Client: The target is a universal stress protein from Halobacteria: MALERILLSVGPDDWDSLDGLVDAAADIAEPAGATVYVLYVFPRDEYDDLLDQMGVDQTSGGLSPDEVAERHDSVRVPADRFEDRGIDFEIRGVAGGQPSDQVVRKVDEFDADVVVVSGTKRSPAGKAMFGDHAQQVLLNAPVPVLYVKQE

The starting minibinder is: SIEDLGEEVEKNLSKKEKMKLIAKILEKYRLNIIIIEVSKEEITEEEAKELAEEVKKKFEVKEGEAQLFLVQNFLFLITKNGVKLIAN

Predicted structure:
Amino acid sequence: MALERILLSVGPDDWDSLDGLVDAAADIAEPAGATVYVLYVFPRDEYDDLLDQMGVDQTSGGLSPDEVAERHDSVRVPADRFEDRGIDFEIRGVAGGQPSDQVVRKVDEFDADVVVVSGTKRSPAGKAMFGDHAQQVLLNAPVPVLYVKQE
Amino acid sequence: SIEDLGEEVEKNLSKKEKMKLIAKILEKYRLNIIIIEVSKEEITEEEAKELAEEVKKKFEVKEGEAQLFLVQNFLFLITKNGVKLIAN
């Protein structure tokens, strides 16, 4: 297959392991000349809280999930890294629902060739544990899954 | 065929060279899963292979499926037939 579009899934649990996740995505994208779609999956309560903190009046239009994602630190860090390495990227956001379902849906929507996820929330053993979200992506994604397991 | 990978082990590849190899394999072959374990502890090849066998058990590999597993400097191919080192 041609490796043209990579979906990088980022969520609230990925902050402490973001470097490894971003490096894996960049290291695959760079030799292939692929574009990285950075998808931030907001829990519904986090998304609503962020809109409130921004003072956005939702009755007058508000911000789209993409616009909120563009301002999020967990997206800005990867974006800056991709810019520094000359990797093309797009930023997308989605709020609510089951995170794995949203990721799988976005793979089809973006016509992604590969999806990159982190499985780390740290287990006490540090081994062989896959988070439920990442395991569901592994089971359900219609494309190859690059699973980055971190300490 | 993907089973031809590892007939000669690719030796002394940097991390970036291994990732570039993974990208090339992904473009040529149909993979289901690529697992990258980021670890700061040094492990032996035998320990790395034990981890790869655990991956194989966790994610049942069916006929025609293939997986890649990178841990430390060891890159394994996982198929229904077994676990094989293809780069280090």
């Amino acid at each position: 297959m041609a490796l043209e579009r990579i979906l990088l899934s980022v969520g609230p649990d990925d902050w402490d392991s973001l470097d490894g996740l971003v490096d894996a995505a960049a290291d695959i994208a760079e030799p292939a000349g692929a574009t990285v779609y950075v998808l931030y999956v907001f829990p519904r309560d986090e998304y609503d809280d962020l809109l409130d903190q921004m003072g956005v009046d939702q009755t007058s239009g508000g911000l789209s999930p993409d616009e909120v994602a563009e301002r999020h630190d967990s997206v800005r860090v990867p974006a800056d890294r991709f810019e520094d390495r000359g990797i093309d990227f797009e930023i997308r956001g989605v709020a609510g629902g089951q995170p794995s379902d949203q990721v799988v849906r976005k793979v089809d929507e973006f016509d992604a060739d590969v999806v990159v996820v982190s499985g780390t929330k740290r287990s006490p053993a540090g081994k062989a544990m896959f988070g439920d979200h990442a395991q569901q992506v592994l089971l359900n994604a219609p494309v190859p899954v690059l699973y980055v397991k971190q300490e | 065929s993907i089973e031809d990978l590892g007939e000669e082990v690719e030796k002394n590849l940097s991390k970036k060279e291994k990732m570039k190899l993974i990208a090339k394999i992904l473009e040529k072959y149909r993979l289901n899963i690529i697992i990258i374990e980021v670890s700061k502890e040094e492990i032996t090849e035998e320990e790395a292979k034990e981890l790869a066998e655990e991956v194989k058990k966790k994610f049942e590999v069916k006929e025609g499926e293939a997986q890649l597993f990178l841990v430390q400097n060891f890159l394994f191919l996982i198929t229904k037939n077994g676990v094989k080192l293809i780069a280090n």

Consultant: All the structures and binding effects we discuss are model predictions, not experimental findings.

Client: What does L31→N do to the starting binder?

Consultant: Predicted affinity falls sharply. Binder L31, in the first helix, only grazes target P144, and asparagine makes no lasting contact. Binder R30 gains a salt bridge to target D113, but binder E27 and N32 lose backbone hydrogen bonds to target M1 and V145. Leucine may help position its neighbours. The change is dropped.

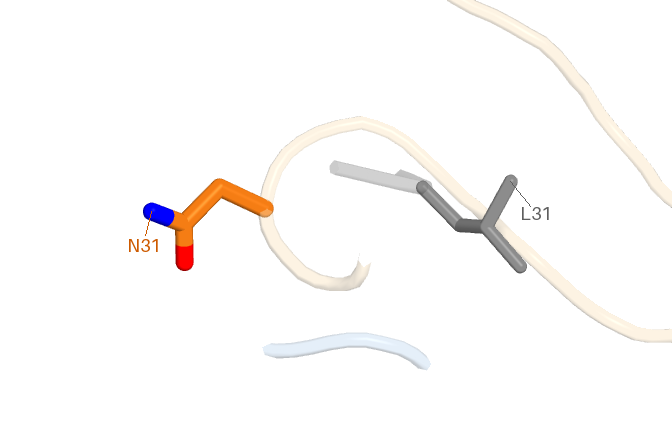
L31→N with the old binder overlaid on the new pose, the old side chain gray and the new one orange; target residues, blue in these close-ups, are too distant to appear. Each close-up shows one of several predicted models, with close polar atoms joined by dashes; the text goes by what most predictions agree on, which may be fewer bonds.

Client: And E37→F with L51→I?

Consultant: This brings a large fall in predicted affinity, and the binder cannot be placed reliably. Binder E37, on the first strand, has a salt bridge to target K149 that phenylalanine cannot make. Binder L51, in the second helix, has no regular target contact. With an uncertain pose, neither change can be singled out, and neither stays.

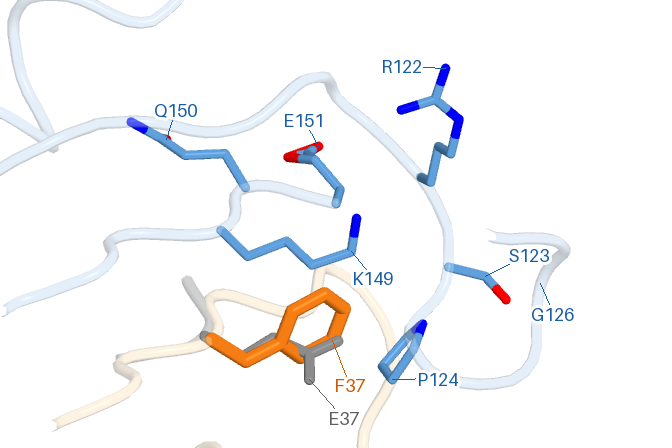
E37→F with nearby target residues, including K149, Q150 and E151.

Client: What about L31→F?

Consultant: Predicted affinity drops steeply. The ring only brushes target P144, as leucine does, while binder L26 and E27 lose their packing against target V114 and L3. Hydrophobicity alone seems insufficient here, and leucine's shape may matter. The starting sequence remains the best design so far.

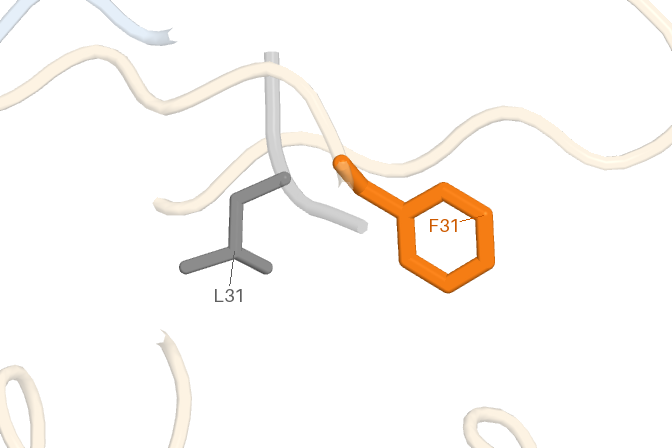
L31→F, with no target residue near enough to show.

Client: How do I34→K and V55→I fare together?

Consultant: Predicted affinity rises. Binder I34, just before the first strand, pairs its backbone with target V145 and Y147 and rests against L146. Lysine instead lies along target L138 and hydrogen-bonds to its backbone. The pose shifts, and binder I35 takes over the old role, so the strand appears to slide by one residue. Binder position 55, in the second helix, has no consistent contact either way. Credit cannot be divided, and both changes carry forward.

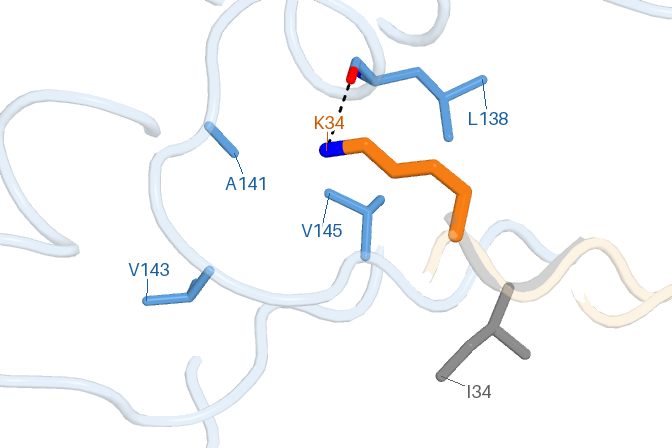
I34→K near target L138, A141, V143 and V145, with the old binder overlaid on the new pose.

Client: On that design, what happens with N32→Q and I35→L?

Consultant: There is a steep fall in predicted affinity. Binder N32, ending the first helix, hydrogen-bonds to the backbone of target A141 and touches V143; the longer glutamine holds neither. Leucine at binder position 35 still meets target L146 and pairs with Y147, but loses the backbone bond to V145. Leucine favors strands less than isoleucine, which may contribute. Both are discarded.

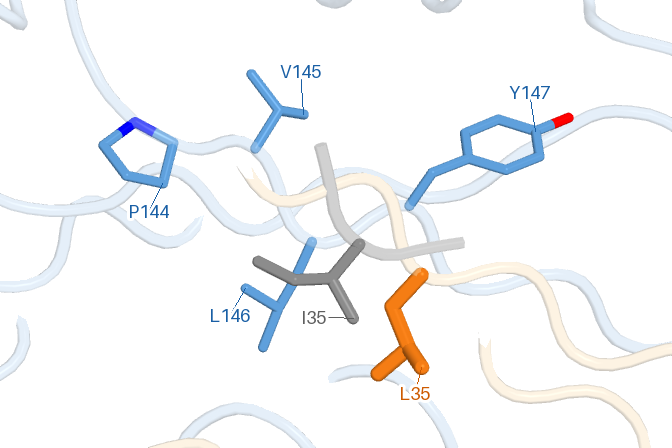
I35→L beside target P144, V145, L146 and Y147.

Client: What comes of L26→V with V38→F?

Consultant: Predicted affinity falls a long way, with no dependable pose. Binder L26 reaches from the first helix to target L3 and P144, and binder V38, on the strand, meets target E151. Valine may be too short or phenylalanine too bulky, but these are guesses. Neither is kept.

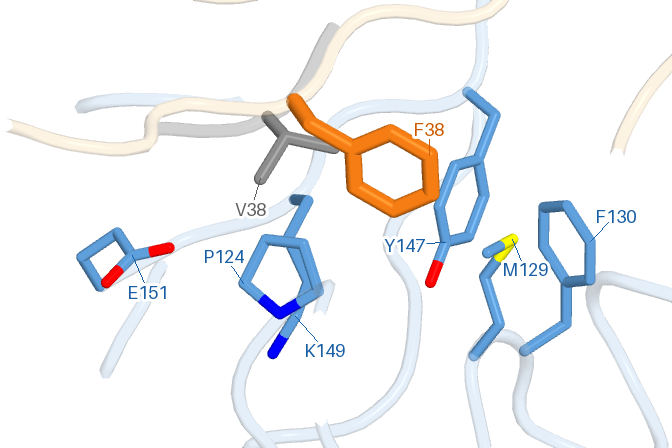
V38→F with surrounding target residues, including F130, Y147, K149 and E151.

Client: And K15→P?

Consultant: Predicted affinity plunges, and the placement is again uncertain. Binder K15 makes no lasting target contact, but it sits in the first helix, which does. Proline lacks the backbone hydrogen a helix uses for bonding, so it may distort that helix. Lysine stays.

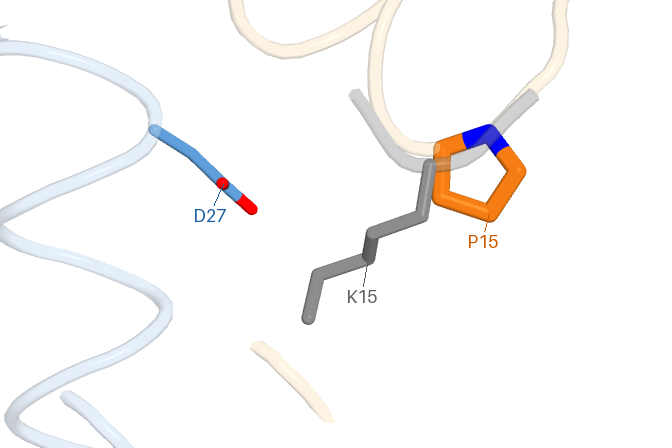
K15→P near target D27.

Client: What does E37→F do alone, on the best design so far?

Consultant: It raises predicted affinity. Here binder E37 pairs with the backbone of target Y147 and K149 and touches V148. Phenylalanine instead settles against target F130 and Y147, aromatic partners that plausibly suit its ring. The strand slides again, leaving binder I36 paired with target V145 and Y147. Binder N32 gives up its contacts, while binder R30 gains target A2, L3 and D113.

This change is kept. Its earlier round included L51→I and lacked I34→K and V55→I, so context evidently matters.

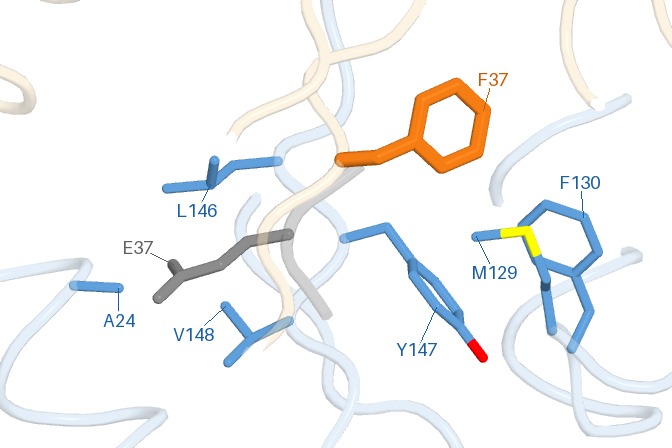
E37→F with target residues including M129, F130, L146 and Y147.

Client: Next, R30→K with I33→F?

Consultant: Predicted affinity falls heavily. Binder R30, in the first helix, forms a salt bridge with target D113, hydrogen-bonds to the backbone of A2 and lies against M1, L3 and P144. Lysine keeps the charge but none of these contacts, perhaps because it lacks arginine's broad bonding group. Phenylalanine at binder loop position 33 only skims target P144 and V145, and the pose shifts. Either change could contribute, and both are dropped.

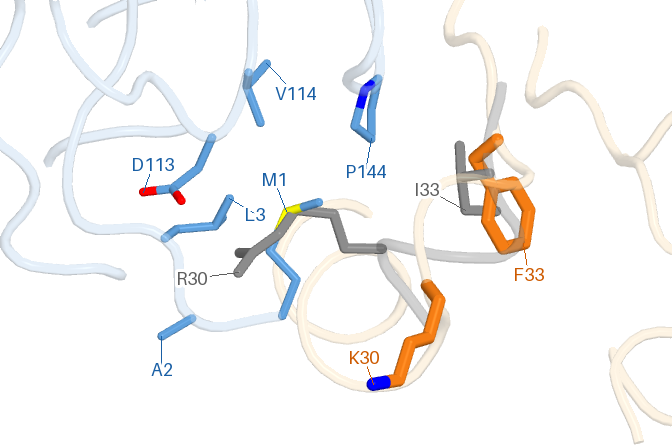
R30→K and I33→F with target M1, A2, L3, D113, V114 and P144.

Client: How about I35→N with K58→E?

Consultant: Predicted affinity goes up. Binder position 35 touches target L138 with either side chain. In the second helix, binder K58 rests against target F130, which glutamate hardly reaches. Binder F37 gains contact with target L138, but the contacts do not clearly explain the rise. The pair joins the best design so far.

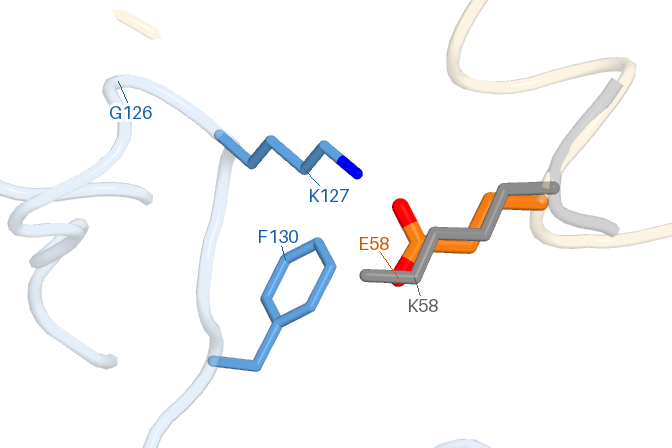
K58→E near target G126, K127 and F130.

Client: What follows from K34→F and E41→Q?

Consultant: A large fall in predicted affinity. Binder K34 has a backbone bond to target V145, whereas phenylalanine lies against target L138 and Y147 in a different pose. Binder E41, in the loop after the strand, loses its salt bridge to target K149 on becoming neutral. The ring may pull the strand out of alignment, or the lost charge may matter. Neither change survives.

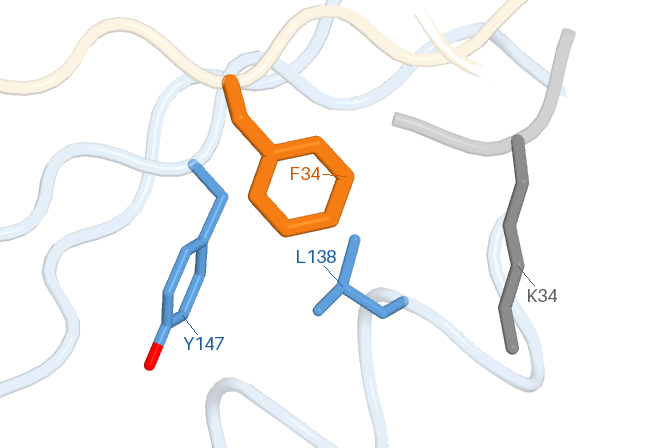
K34→F beside target L138 and Y147, with the old binder overlaid on the new pose.

Client: And I33→V with F59→Y?

Consultant: Predicted affinity holds about level. The smaller valine at binder position 33 has a weaker touch on target P144. Binder F59, in a loop, sits against target F130 and L138; tyrosine keeps L138 but trades F130 for contact and a hydrogen bond with Q135. Gains and losses may cancel, and the pair is not adopted.

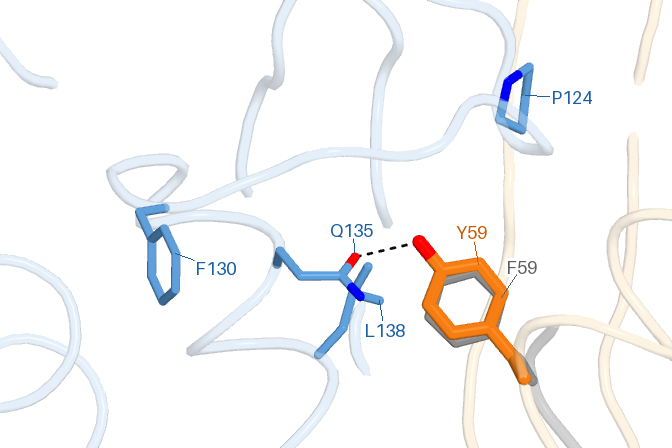
F59→Y with target P124, F130, Q135 and L138.

Client: What does N35→Y do?

Consultant: It leaves predicted affinity essentially unchanged. Like binder N35, tyrosine touches target L138, and it adds a hydrogen bond to that residue's backbone. The extra bond brings no evident benefit, so asparagine remains.

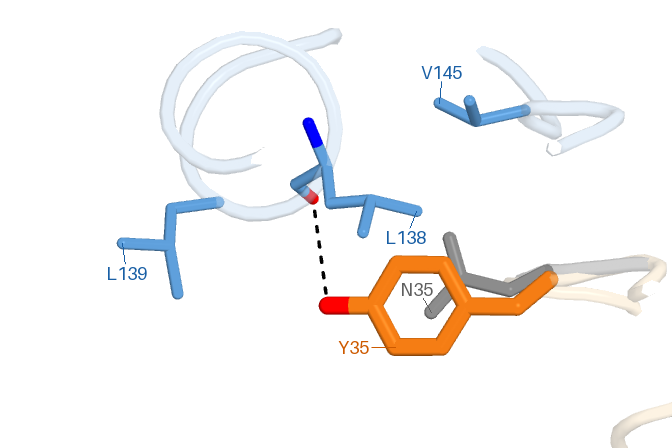
N35→Y near target L138, L139 and V145.

Client: And N35→I with I78→V?

Consultant: Predicted affinity is much the same. Isoleucine at binder position 35 also meets target L138, while binder position 78, on the third strand, has no regular target contact either way. Binder F37 exchanges target L138 for K149, and binder L51 and I55 pick up target M129. Position 35 appears tolerant in this pose. Neither change is retained.

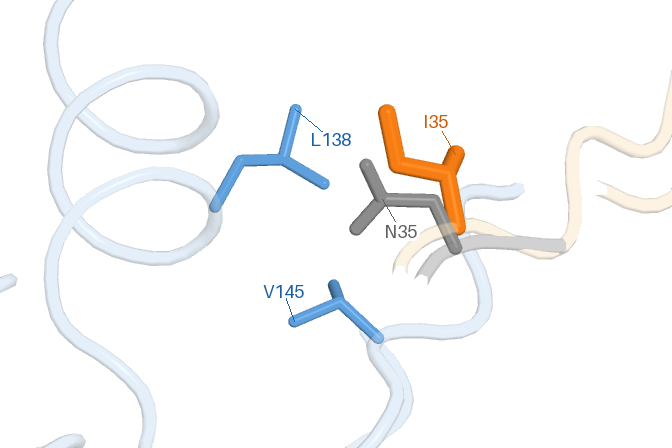
N35→I beside target L138 and V145.

Client: What about K16→R with I36→F?

Consultant: Predicted affinity falls markedly. Binder K16, in the first helix, sits near the like charge of target R85; arginine does too, but adds a salt bridge to target D27. Phenylalanine at binder position 36 keeps the backbone pairing and the contact with target L146, and also reaches V114, P144 and V145. The added contacts do not explain the fall, though the ring may crowd the site. Both are set aside.

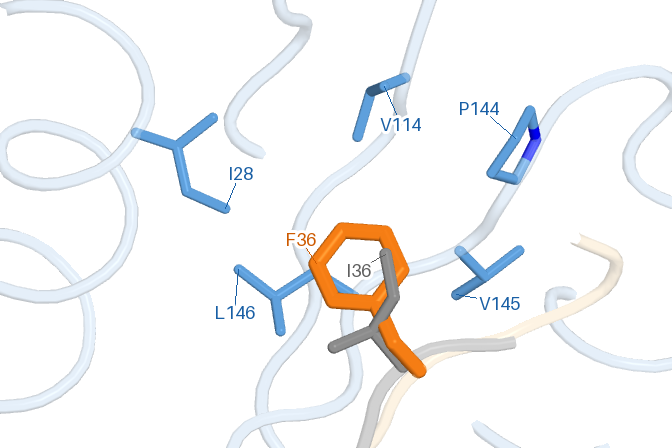
I36→F among target I28, V114, P144, V145 and L146.

Client: How do A23→F and I33→F do?

Consultant: They lower predicted affinity greatly. Binder A23, in the first helix, fits against target I28, whereas phenylalanine meets L3, P31 and A32. The pose shifts, with binder K20 losing target P31 and binder L26 losing target L3 and P144. Binder F33 only grazes target P144, where isoleucine sits snugly. The ring at 23 may wedge the helix away, but I33→F features in an earlier large fall too. Neither is kept.

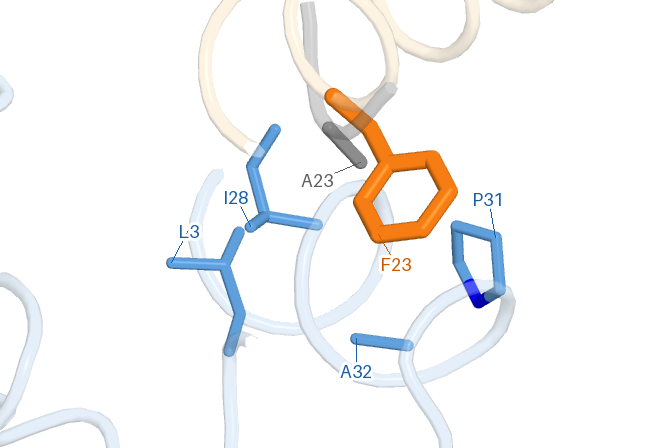
A23→F with target L3, I28, P31 and A32.

Client: And F37→Y?

Consultant: Predicted affinity hardly moves. The binder's tyrosine still lies against target F130 and Y147, exchanging L138 for K149. The ring seems to be what counts, with the hydroxyl tolerated. Phenylalanine stays.

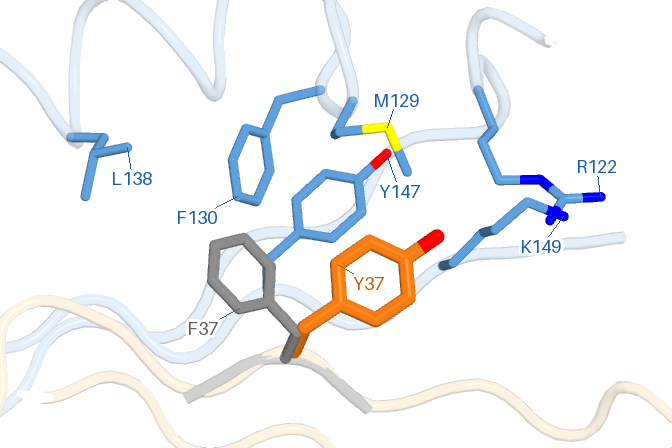
F37→Y with target residues including F130, L138, Y147 and K149.

Client: What happens with E58→K?

Consultant: Predicted affinity stays about the same. Lysine at binder position 58 restores the contact with target F130 that glutamate scarcely makes, so neither that contact nor the charge seems decisive. Undoing I35→N, alongside I78→V, is also neutral, leaving the earlier rise without a clear single cause. Glutamate remains.

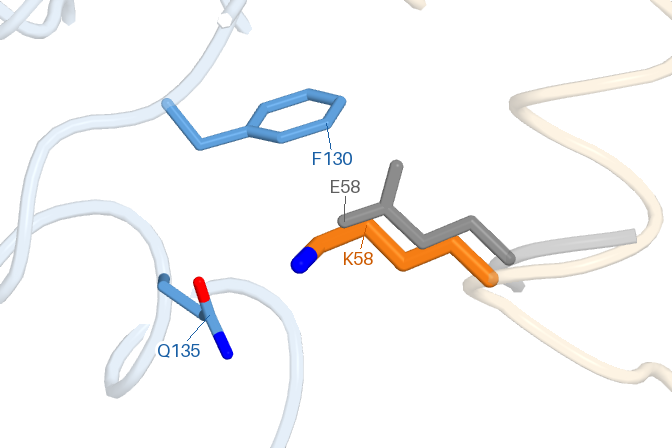
E58→K near target F130 and Q135.

Client: Which design is best overall?

Consultant: The one carrying I34→K, I35→N, E37→F, V55→I and K58→E. Its predicted affinity is far above the starting binder's, and its interface is modelled with confidence.

Its sequence is: SIEDLGEEVEKNLSKKEKMKLIAKILEKYRLNIKNIFVSKEEITEEEAKELAEEIKKEFEVKEGEAQLFLVQNFLFLITKNGVKLIAN

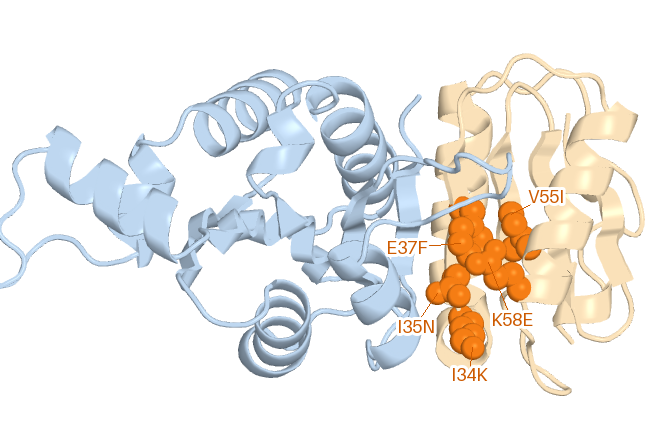
The final complex, with the target pale blue, the binder pale orange and side chains that differ from the start as orange spheres.

Client: So what does this target want from a binder?

Consultant: The predictions favor a strand that pairs with the target's backbone at V145, Y147 and K149, here through binder K34, I36 and V38, with isoleucine at 36 against target L146. They favor an aromatic ring at binder position 37, phenylalanine or tyrosine, against target F130 and Y147. Binder F59 covers target F130 and L138 nearby, while binder positions 35 and 58 accept varied side chains.

Along the first helix, the favored design has hydrophobic binder M19, A23 and L26 against target A24, I28 and L3 respectively, and keeps leucine at 31. Binder R30 and E41 provide salt bridges to target D113 and K149, though each is only replaced alongside another change.

The predictions argue against proline at binder position 15, and against asparagine or phenylalanine at 31. They also suggest caution with phenylalanine at 23, 33, 34, 36 and 38, although that evidence comes from paired changes. Extra contacts alone do not ensure higher predicted affinity, so check that a change also keeps the helix and strand seated.